The target was the CheB-type methylesterase domain of protein-glutamate methylesterase/protein-glutamine glutaminase 2 from Cupriavidus pinatubonensis.

Target sequence: LLSTEKLIILGASTGGTEAIKDFLMPLPPDSPAVLIVQHMPAGFTRSFAQRLDGLCRITVKEAEHGERVLPGYAYIAPGDSHLRLARSGANYVAHLSQEAPVNRHRPSVDVLFDSAAEHGGKNVIGVILTGMGKDGAKGMLRMREAGAYNLAQDESTCIVFGMPKEAIAAGGVHEVVPLHSMTQRVMARLATY

Starting minibinder: LKKASDAELQEMIAALRRLVAHAKKKFAPLTDAKEVKQMAKTLGSKYNDSLYESGDHLIAFGTPAQIKEYDDLLLEFENVFEGAIVANA

Folding the sequences together gives this model.
């Protein structure tokens, strides 16, 4: 049996550590699972997750290979590993791997987004936040094509309007939202299911 | 995308190396979160397009070693921003 629980699938880069904090802090403790790629080197992602865990009502952790993806948790891709949504029977699980960088990054947002398109489909709400480059743009379109609902951070609140701009231009985005409203809009969308 | 010579590719790498150093200098005296965010926005908007265009040239025409060097520098450049933002949040 496939899970029908919703998933929040999020990507960010430059300016993303603060943007991710601002997105996660208003989430209630029973929120859907969140999977996160932030472009970040090895050695930084554990402390980033620990700091967020202390600030948020949800539990925030660095993702571990093969663990279940559960409501009330946010899973941050470890630096220098790709994070994918995968399935194990009726469960969603986190899959970590160390194949080559994608779009010059490991973790890559496109790797996460493509896996969410493949395994999450209509259960996915996709979020792309501030960052340089175009990582995530093609994957967000693929998520949209698979039935996901996708939001991008607006230009006025981005540190760098690169990744969201490219996702919008690729045609993968349903809503463009300022950062301070992003959590509310995601929760409002979740209420419509 | 026109073919780039080895000299042009090496200059793309050297330019990014200089830009990493430049960013470190610009952030070093800043201790106010608003100033750090504004500097990040200024530098990011100025260089985002050209840095990723140079990266595309390196993917198309560079050796594996050149591609890796550029990718490492690009990550370092982005991490300079993130480090400054986090330290002054």
């Amino acid at each position: 049996l496939l899970s029908t629980e919703k998933l929040i699938i999020l990507g960010a880069s430059t300016g993303g550590t603060e943007a991710i904090k601002d997105f996660l802090m208003p989430l209630p403790p029973d929120s859907p699972a969140v999977l996160i790629v932030q472009h970040m080197p090895a050695g930084f992602t554990r402390s980033f997750a620990q700091r967020l865990d202390g600030l948020c009502r949800i539990t925030v952790k660095e993702a571990e290979h093969g663990e279940r993806v559960l409501p009330g948790y946010a899973y941050i891709a470890p630096g220098d590993s790709h994070l994918r949504l995968a399935r194990s029977g009726a469960n969603y699980v986190a899959h970590l791997s160390q194949e080559a960088p994608v779009n010059r990054h490991r973790p890559s947002v496109d790797v996460l987004f493509d896996s969410a398109a493949e395994h999450g489909g209509k259960n996915v709400i996709g979020v792309i936040l501030t960052g340089m480059g175009k990582d995530g743009a093609k994957g967000m379109l693929r998520m949209r094509e698979a039935g996901a609902y996708n939001l991008a951070q607006d230009e006025s609140t981005c540190i760098v309007f690169g990744m969201p701009k490219e996702a919008i231009a690729a045609g993968g985005v349903h809503e463009v939202v300022p950062l301070h409203s992003m959590t509310q809009r995601v929760m409002a969308r979740l209420a419509t299911y | 995308l026109k073919k780039a010579s080895d000299a042009e590719l090496q200059e793309m790498i050297a330019a990014l190396r200089r830009l990493v150093a430049h960013a470190k200098k610009k952030f070093a005296p800043l201790t106010d979160a608003k100033e750090v965010k504004q500097m990040a926005k200024t530098l990011g908007s100025k260089y985002n397009d050209s840095l990723y265009e140079s990266g595309d040239h390196l993917i198309a025409f560079g050796t594996p070693a050149q591609i890796k060097e550029y990718d490492d520098l690009l990550l370092e450049f982005e991490n300079v921003f993130e480090g400054a933002i986090v330290a002054n949040a």

None of these binders was made or assayed, so every structure and binding effect is a computed prediction.

## Variant 1: Y52N

Y52N, in binder helix 2, left predicted affinity about the same, and the starting design remained the incumbent. Tyr52 had rested against target Arg104, Met132 and Gly133 and hydrogen-bonded to target His105. The smaller asparagine kept only the Gly133 contact, which suggested that the ring was dispensable.

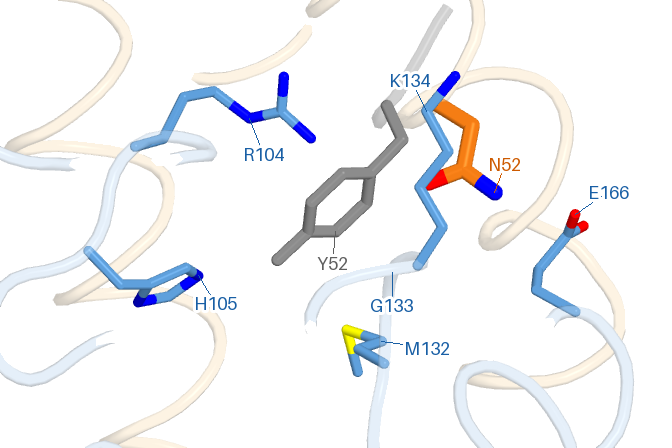
Y52N with target Arg104, His105, Met132, Gly133, Lys134 and Glu166, showing the old side chain in gray, the new one in orange and the target in blue. In every panel, a dashed line is a polar contact in that particular model; the discussion ignores those that don't recur across predictions.

## Variant 2: E82T

E82T, in helix 3, gave far lower predicted affinity. Glu82 had hydrogen-bonded to the backbone of target Gly15, Gly16 and Thr17, and to the Thr17 side chain. With threonine, the binder could not be placed reliably. A carboxylate suits the exposed backbone NH groups where a helix begins, and threonine probably lacked both the reach and the charge.

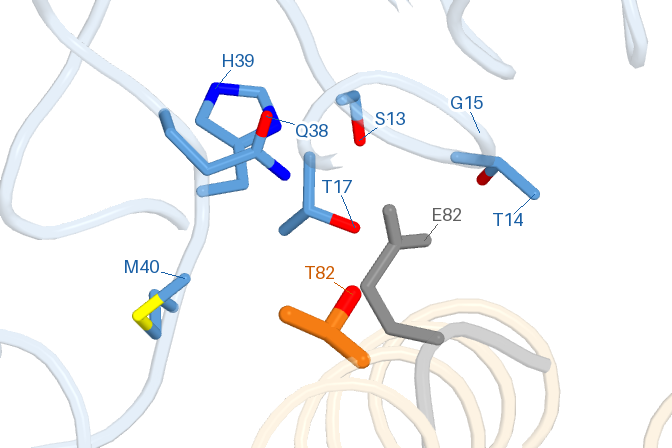
E82T with target Ser13, Thr14, Gly15, Thr17, Gln38, His39 and Met40.

## Variant 3: Y52H and N79P

Together, Y52H and N79P were strongly disfavored by the calculation. Binder Tyr52 had touched the target loops carrying Arg104 and Met132, and binder Asn79 had met target Pro41, but the variant had no dependable binding mode. Proline may have disrupted helix 3, although its effect was not isolated.

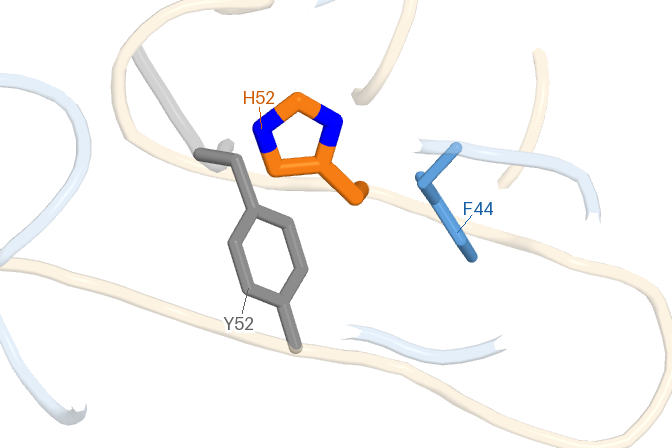
Y52H with target Phe44, the old binder superimposed on the new pose.

## Variant 4: N88H

Predicted affinity hardly moved with N88H. At the end of helix 3, neither side chain made a lasting target contact. Contacts shifted elsewhere without net benefit, and the incumbent stayed.

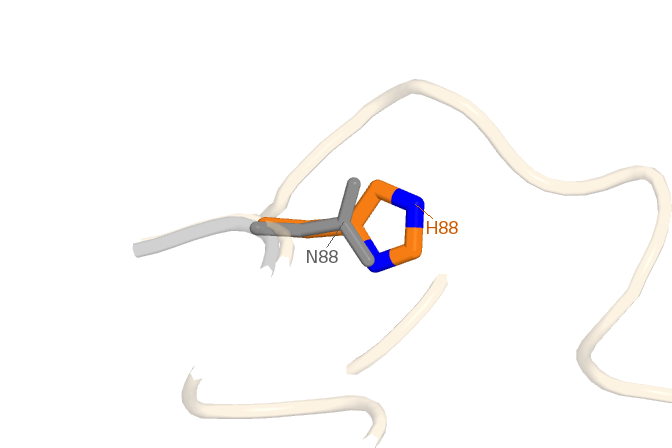
N88H, with no target residue near enough to draw.

## Variant 5: I59D

I59D raised predicted affinity and became the incumbent. In helix 2, Ile59 had simply leaned on target Arg104, whereas aspartate formed a salt bridge with it. Pairing with this arginine apparently outweighed the loss of salt bridges from binder Asp49 and Asp56 to target Lys165 and Lys134, respectively.

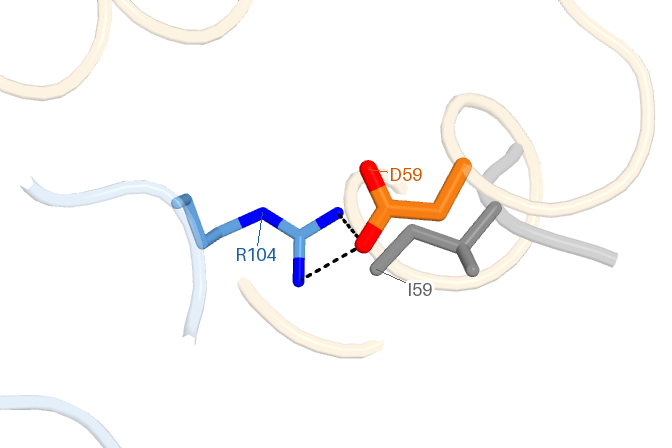
I59D beside target Arg104.

## Variant 6: D71L

The calculation disfavored D71L, and it was dropped. Both aspartate and leucine lay against target Arg104 from helix 3. The likely cost was removing negative charge near that arginine, which a hydrophobic contact could not replace.

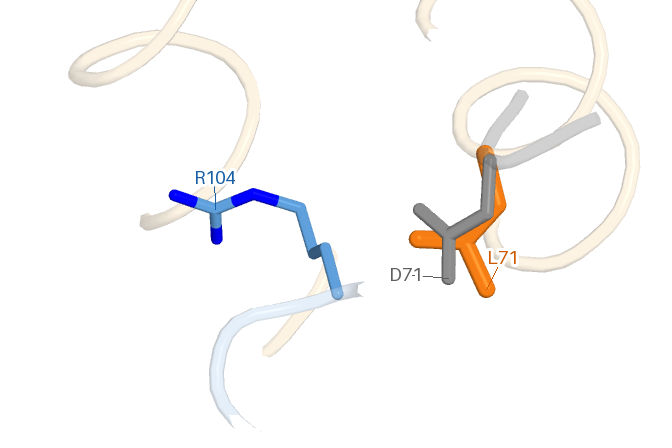
D71L beside target Arg104.

## Variant 7: F77L

F77L was roughly neutral for predicted affinity and was not kept. Leucine preserved the contact that Phe77, in helix 3, had made with target Met132. The flexible methionine seemed to accept either an aliphatic or an aromatic partner.

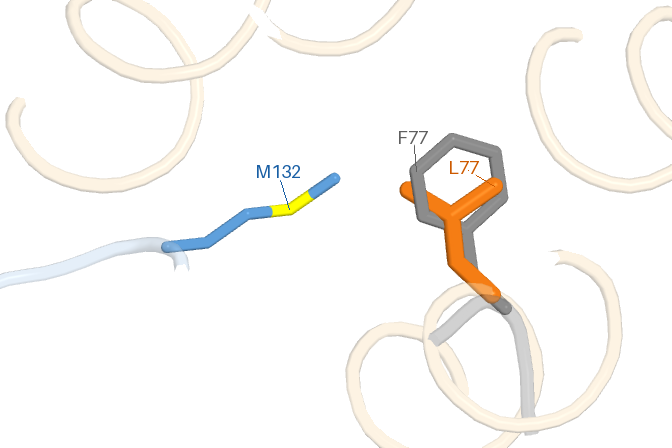
F77L next to target Met132.

## Variant 8: A40T

With A40T, predicted affinity was essentially unchanged. Ala40 in helix 2 had only grazed target Ile159, and the larger threonine settled against it. The fuller contact brought no net advantage, so alanine stayed.

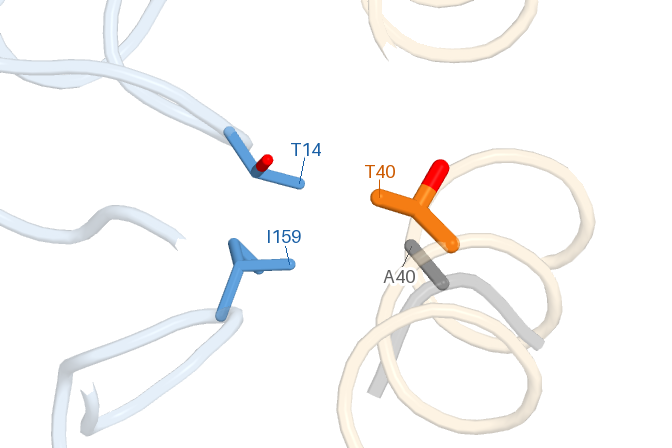
A40T with target Thr14 and Ile159.

## Variant 9: S45N and L74F

S45N with L74F was favored by the calculation, and both joined I59D in the incumbent. In helix 2, Ser45 had lacked a steady partner, while the longer asparagine hydrogen-bonded to the backbone of target Ile159 and Phe161. In helix 3, Leu74 had scarcely reached target Arg104, while phenylalanine packed against both Arg104 and His105.

The salt bridges of binder Asp49 and Asp56 also returned, and binder Glu78 gained a hydrogen bond to target His105. Either mutation, or both, could have driven the gain.

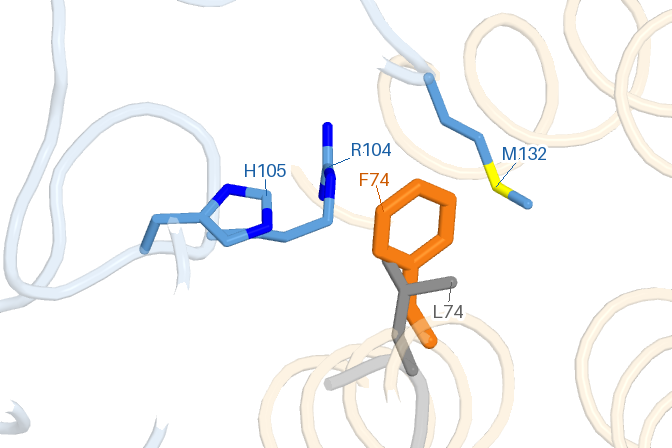
L74F with target Arg104, His105 and Met132.

## Variant 10: N45V and F81I

Combining N45V and F81I made little difference to predicted affinity, and neither was retained. Valine's side chain could not form the hydrogen bonds of Asn45 and only brushed target Ile159 and Val160. In helix 3, Ile81 kept the contact with target Thr14 but lost target Met132. The Asn45 bonds therefore looked nonessential, unless other changes compensated.

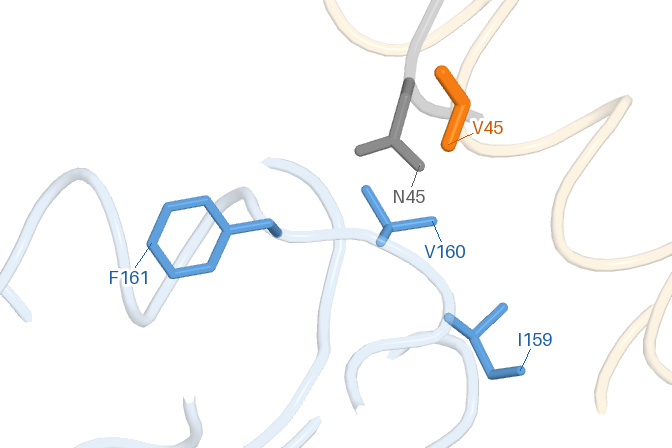
N45V with target Ile159, Val160 and Phe161.

## Variant 11: N48Y and Y52N

N48Y plus Y52N, both in helix 2, lowered predicted affinity. Asn48 had hydrogen-bonded to the backbone of target Gly133 and touched target Val160. Tyrosine spread across more surface and bonded instead to target Glu166 and the Gly162 backbone. Meanwhile, binder Asn52 kept contact with target Lys134 but lost the bond Tyr52 had made to Glu166.

The bulk at position 48 may have unsettled the helix, since binder Lys41 and Asn45 lost hydrogen bonds to the target backbone. The pair was discarded without its effects being separated.

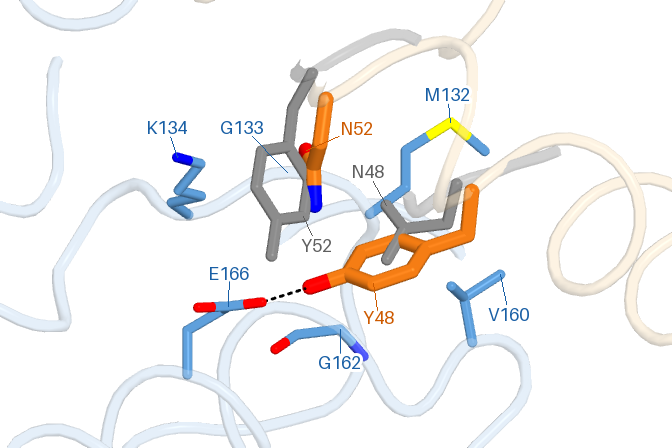
N48Y and Y52N with target Met132, Gly133, Lys134, Val160, Gly162 and Glu166.

## Variant 12: Y52Q and I85Y

The calculation was indifferent to Y52Q with I85Y, so the incumbent stood. Binder Gln52 touched target Gly133 in place of Lys134 and Glu166. In helix 3, Tyr85 met target Gly15 and Ile159, where isoleucine had met target Glu18. Contacts were exchanged with no evident gain.

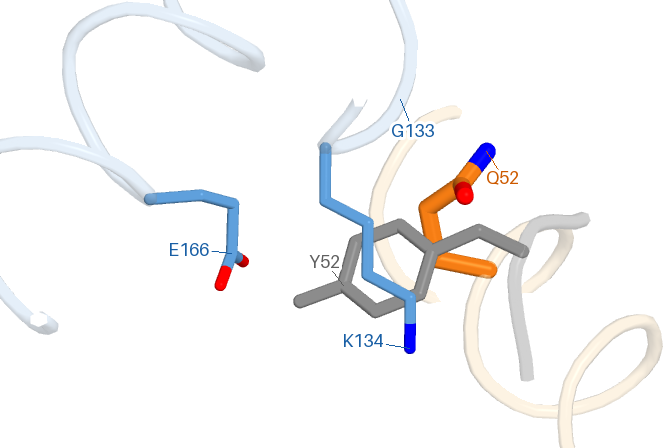
Y52Q with target Gly133, Lys134 and Glu166.

## Variant 13: E82Q

Predicted affinity was lower with E82Q. Glutamine still touched target Thr14 and bonded to the Gly15 backbone, but lost the hydrogen bonds to target Thr17. Because glutamine is about the size of glutamate, this pointed to the carboxylate itself as important, consistent with E82T.

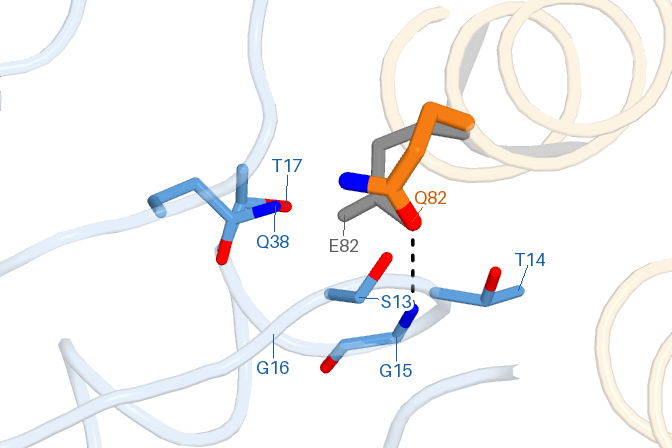
E82Q with target Ser13, Thr14, Gly15, Gly16, Thr17 and Gln38.

## Variant 14: L75V

L75V gave higher predicted affinity and was carried forward. At this helix 3 position, leucine and valine alike only skimmed target Arg104 and His105. The contacts did not explain the improvement.

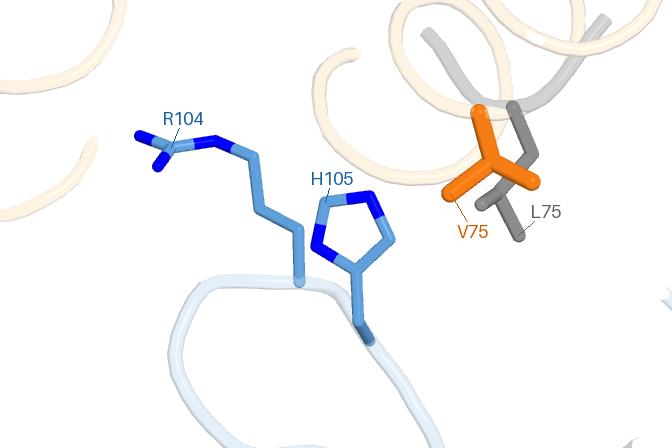
L75V near target Arg104 and His105.

## Variant 15: D71W

D71W was disfavored by the calculation. In this incumbent, binder Asp71 formed a salt bridge with target Arg104. Tryptophan still lay against the arginine but could not pair with its charge, and binder Gly55 and Phe74 lost their contacts with it. As with D71L, nonpolar surface appeared a poor substitute for the acid.

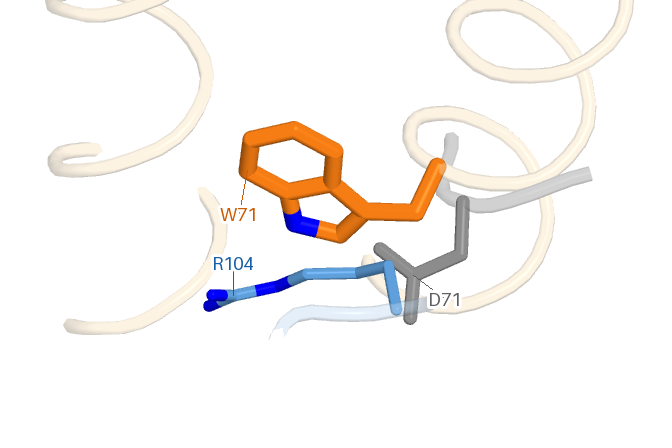
D71W beside target Arg104.

## Variant 16: N48F and D59R

With N48F and D59R, predicted affinity was far lower. No trustworthy complex emerged, so only the old contacts offered clues. Phenylalanine could not reproduce the hydrogen bond from Asn48 to the target Gly133 backbone, and Arg59 put a positive charge where aspartate had paired with target Arg104. Either change could have been damaging.

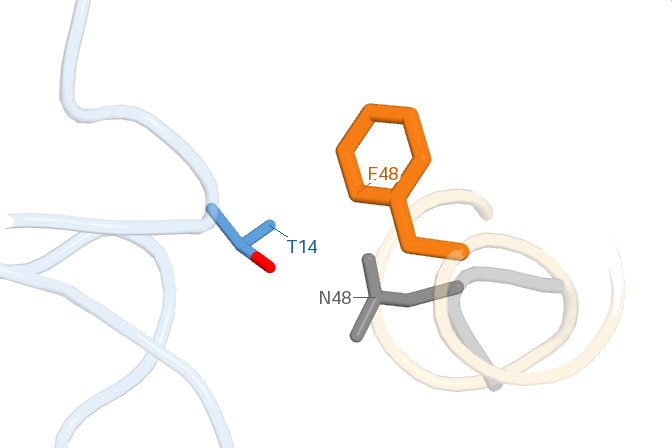
N48F with target Thr14, the old binder superimposed on the new pose.

## Variant 17: D49Q

D49Q, in helix 2, left predicted affinity about level and was not adopted. Aspartate had formed a salt bridge with target Lys165, which glutamine hardly reached. That bridge had come and gone in earlier variants and seemed to contribute little.

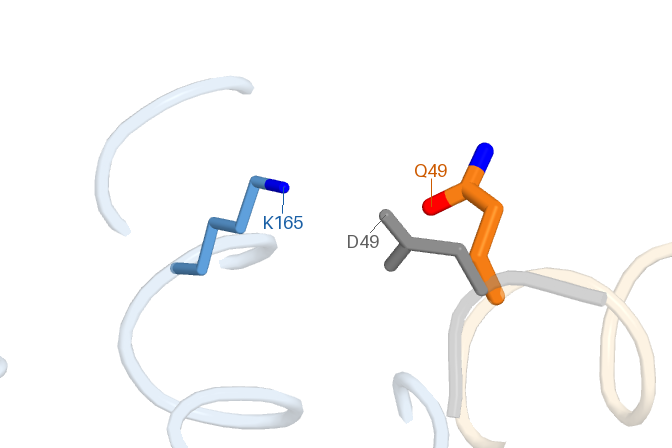
D49Q near target Lys165.

## Variant 18: K41L

K41L resulted in lower predicted affinity. From helix 2, Lys41 had hydrogen-bonded to the backbone of target Cys158. Leucine made only glancing contact with target Cys158 and Ile159, so it probably gave up a useful polar interaction for very little packing.

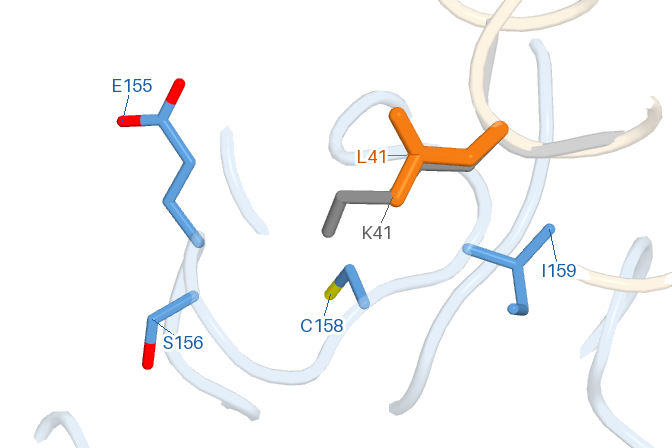
K41L with target Glu155, Ser156, Cys158 and Ile159.

## Variant 19: Y52N

Y52N, made alone on the current incumbent, was favored by the calculation and kept. Tyr52 had lain against target Lys134 and Glu166, whereas asparagine sat against target Gly133 and Lys134. The same mutation had been neutral in the starting design, where tyrosine had different partners. Its value thus seemed to depend on the surrounding mutations, although the contacts gave no clear reason for the gain.

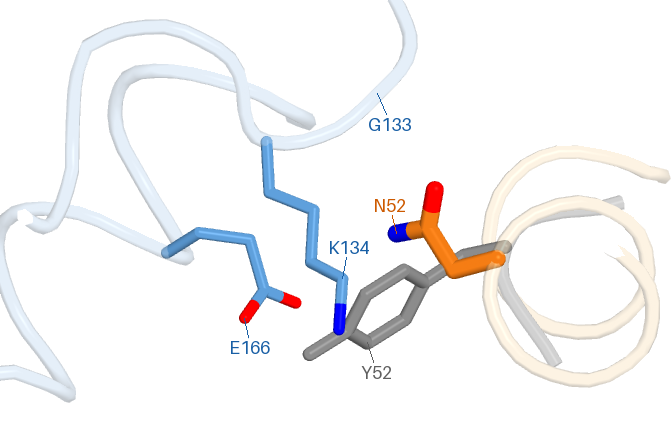
Y52N with target Gly133, Lys134 and Glu166.

## What the predictions favored

The best design combined S45N, Y52N, I59D, L74F and L75V. Its predicted affinity was far higher than that of the starting design, and its interface was modelled with confidence.

Final sequence: LKKASDAELQEMIAALRRLVAHAKKKFAPLTDAKEVKQMAKTLGNKYNDSLNESGDHLDAFGTPAQIKEYDDLFVEFENVFEGAIVANA

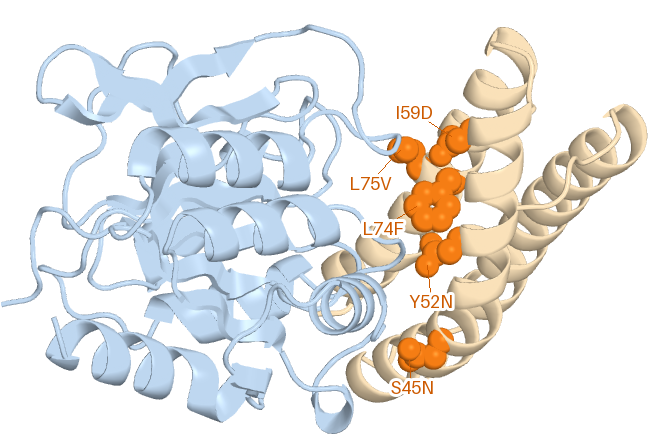
The final complex, with the target in pale blue, the binder in pale orange and side chains that differ from the start as orange spheres.

The predictions most clearly favored well-placed acids on the binder: glutamate at 82 for the backbone of target Gly15 to Thr17, and aspartates at 59 and 71 for target Arg104. Along helix 2, they favored polar side chains able to reach the target backbone, with direct support for Lys41 and weaker evidence, from paired mutations, for Asn48 and Asn45.

Binder Phe74, Phe77 and Phe81 supplied hydrophobic packing around target Met132, with leucine serving about as well at 77. The smaller Val75 and Asn52 were preferred once the other mutations were in place.

The calculations argued against removing the acid at 71 or 82, or putting leucine at 41. Proline at 79, aromatics at 48 and arginine at 59 were also suspect, though each appeared only in a disfavored pair. Overall, the predictions rewarded matching this target's Arg104 and exposed backbone more consistently than adding bulk.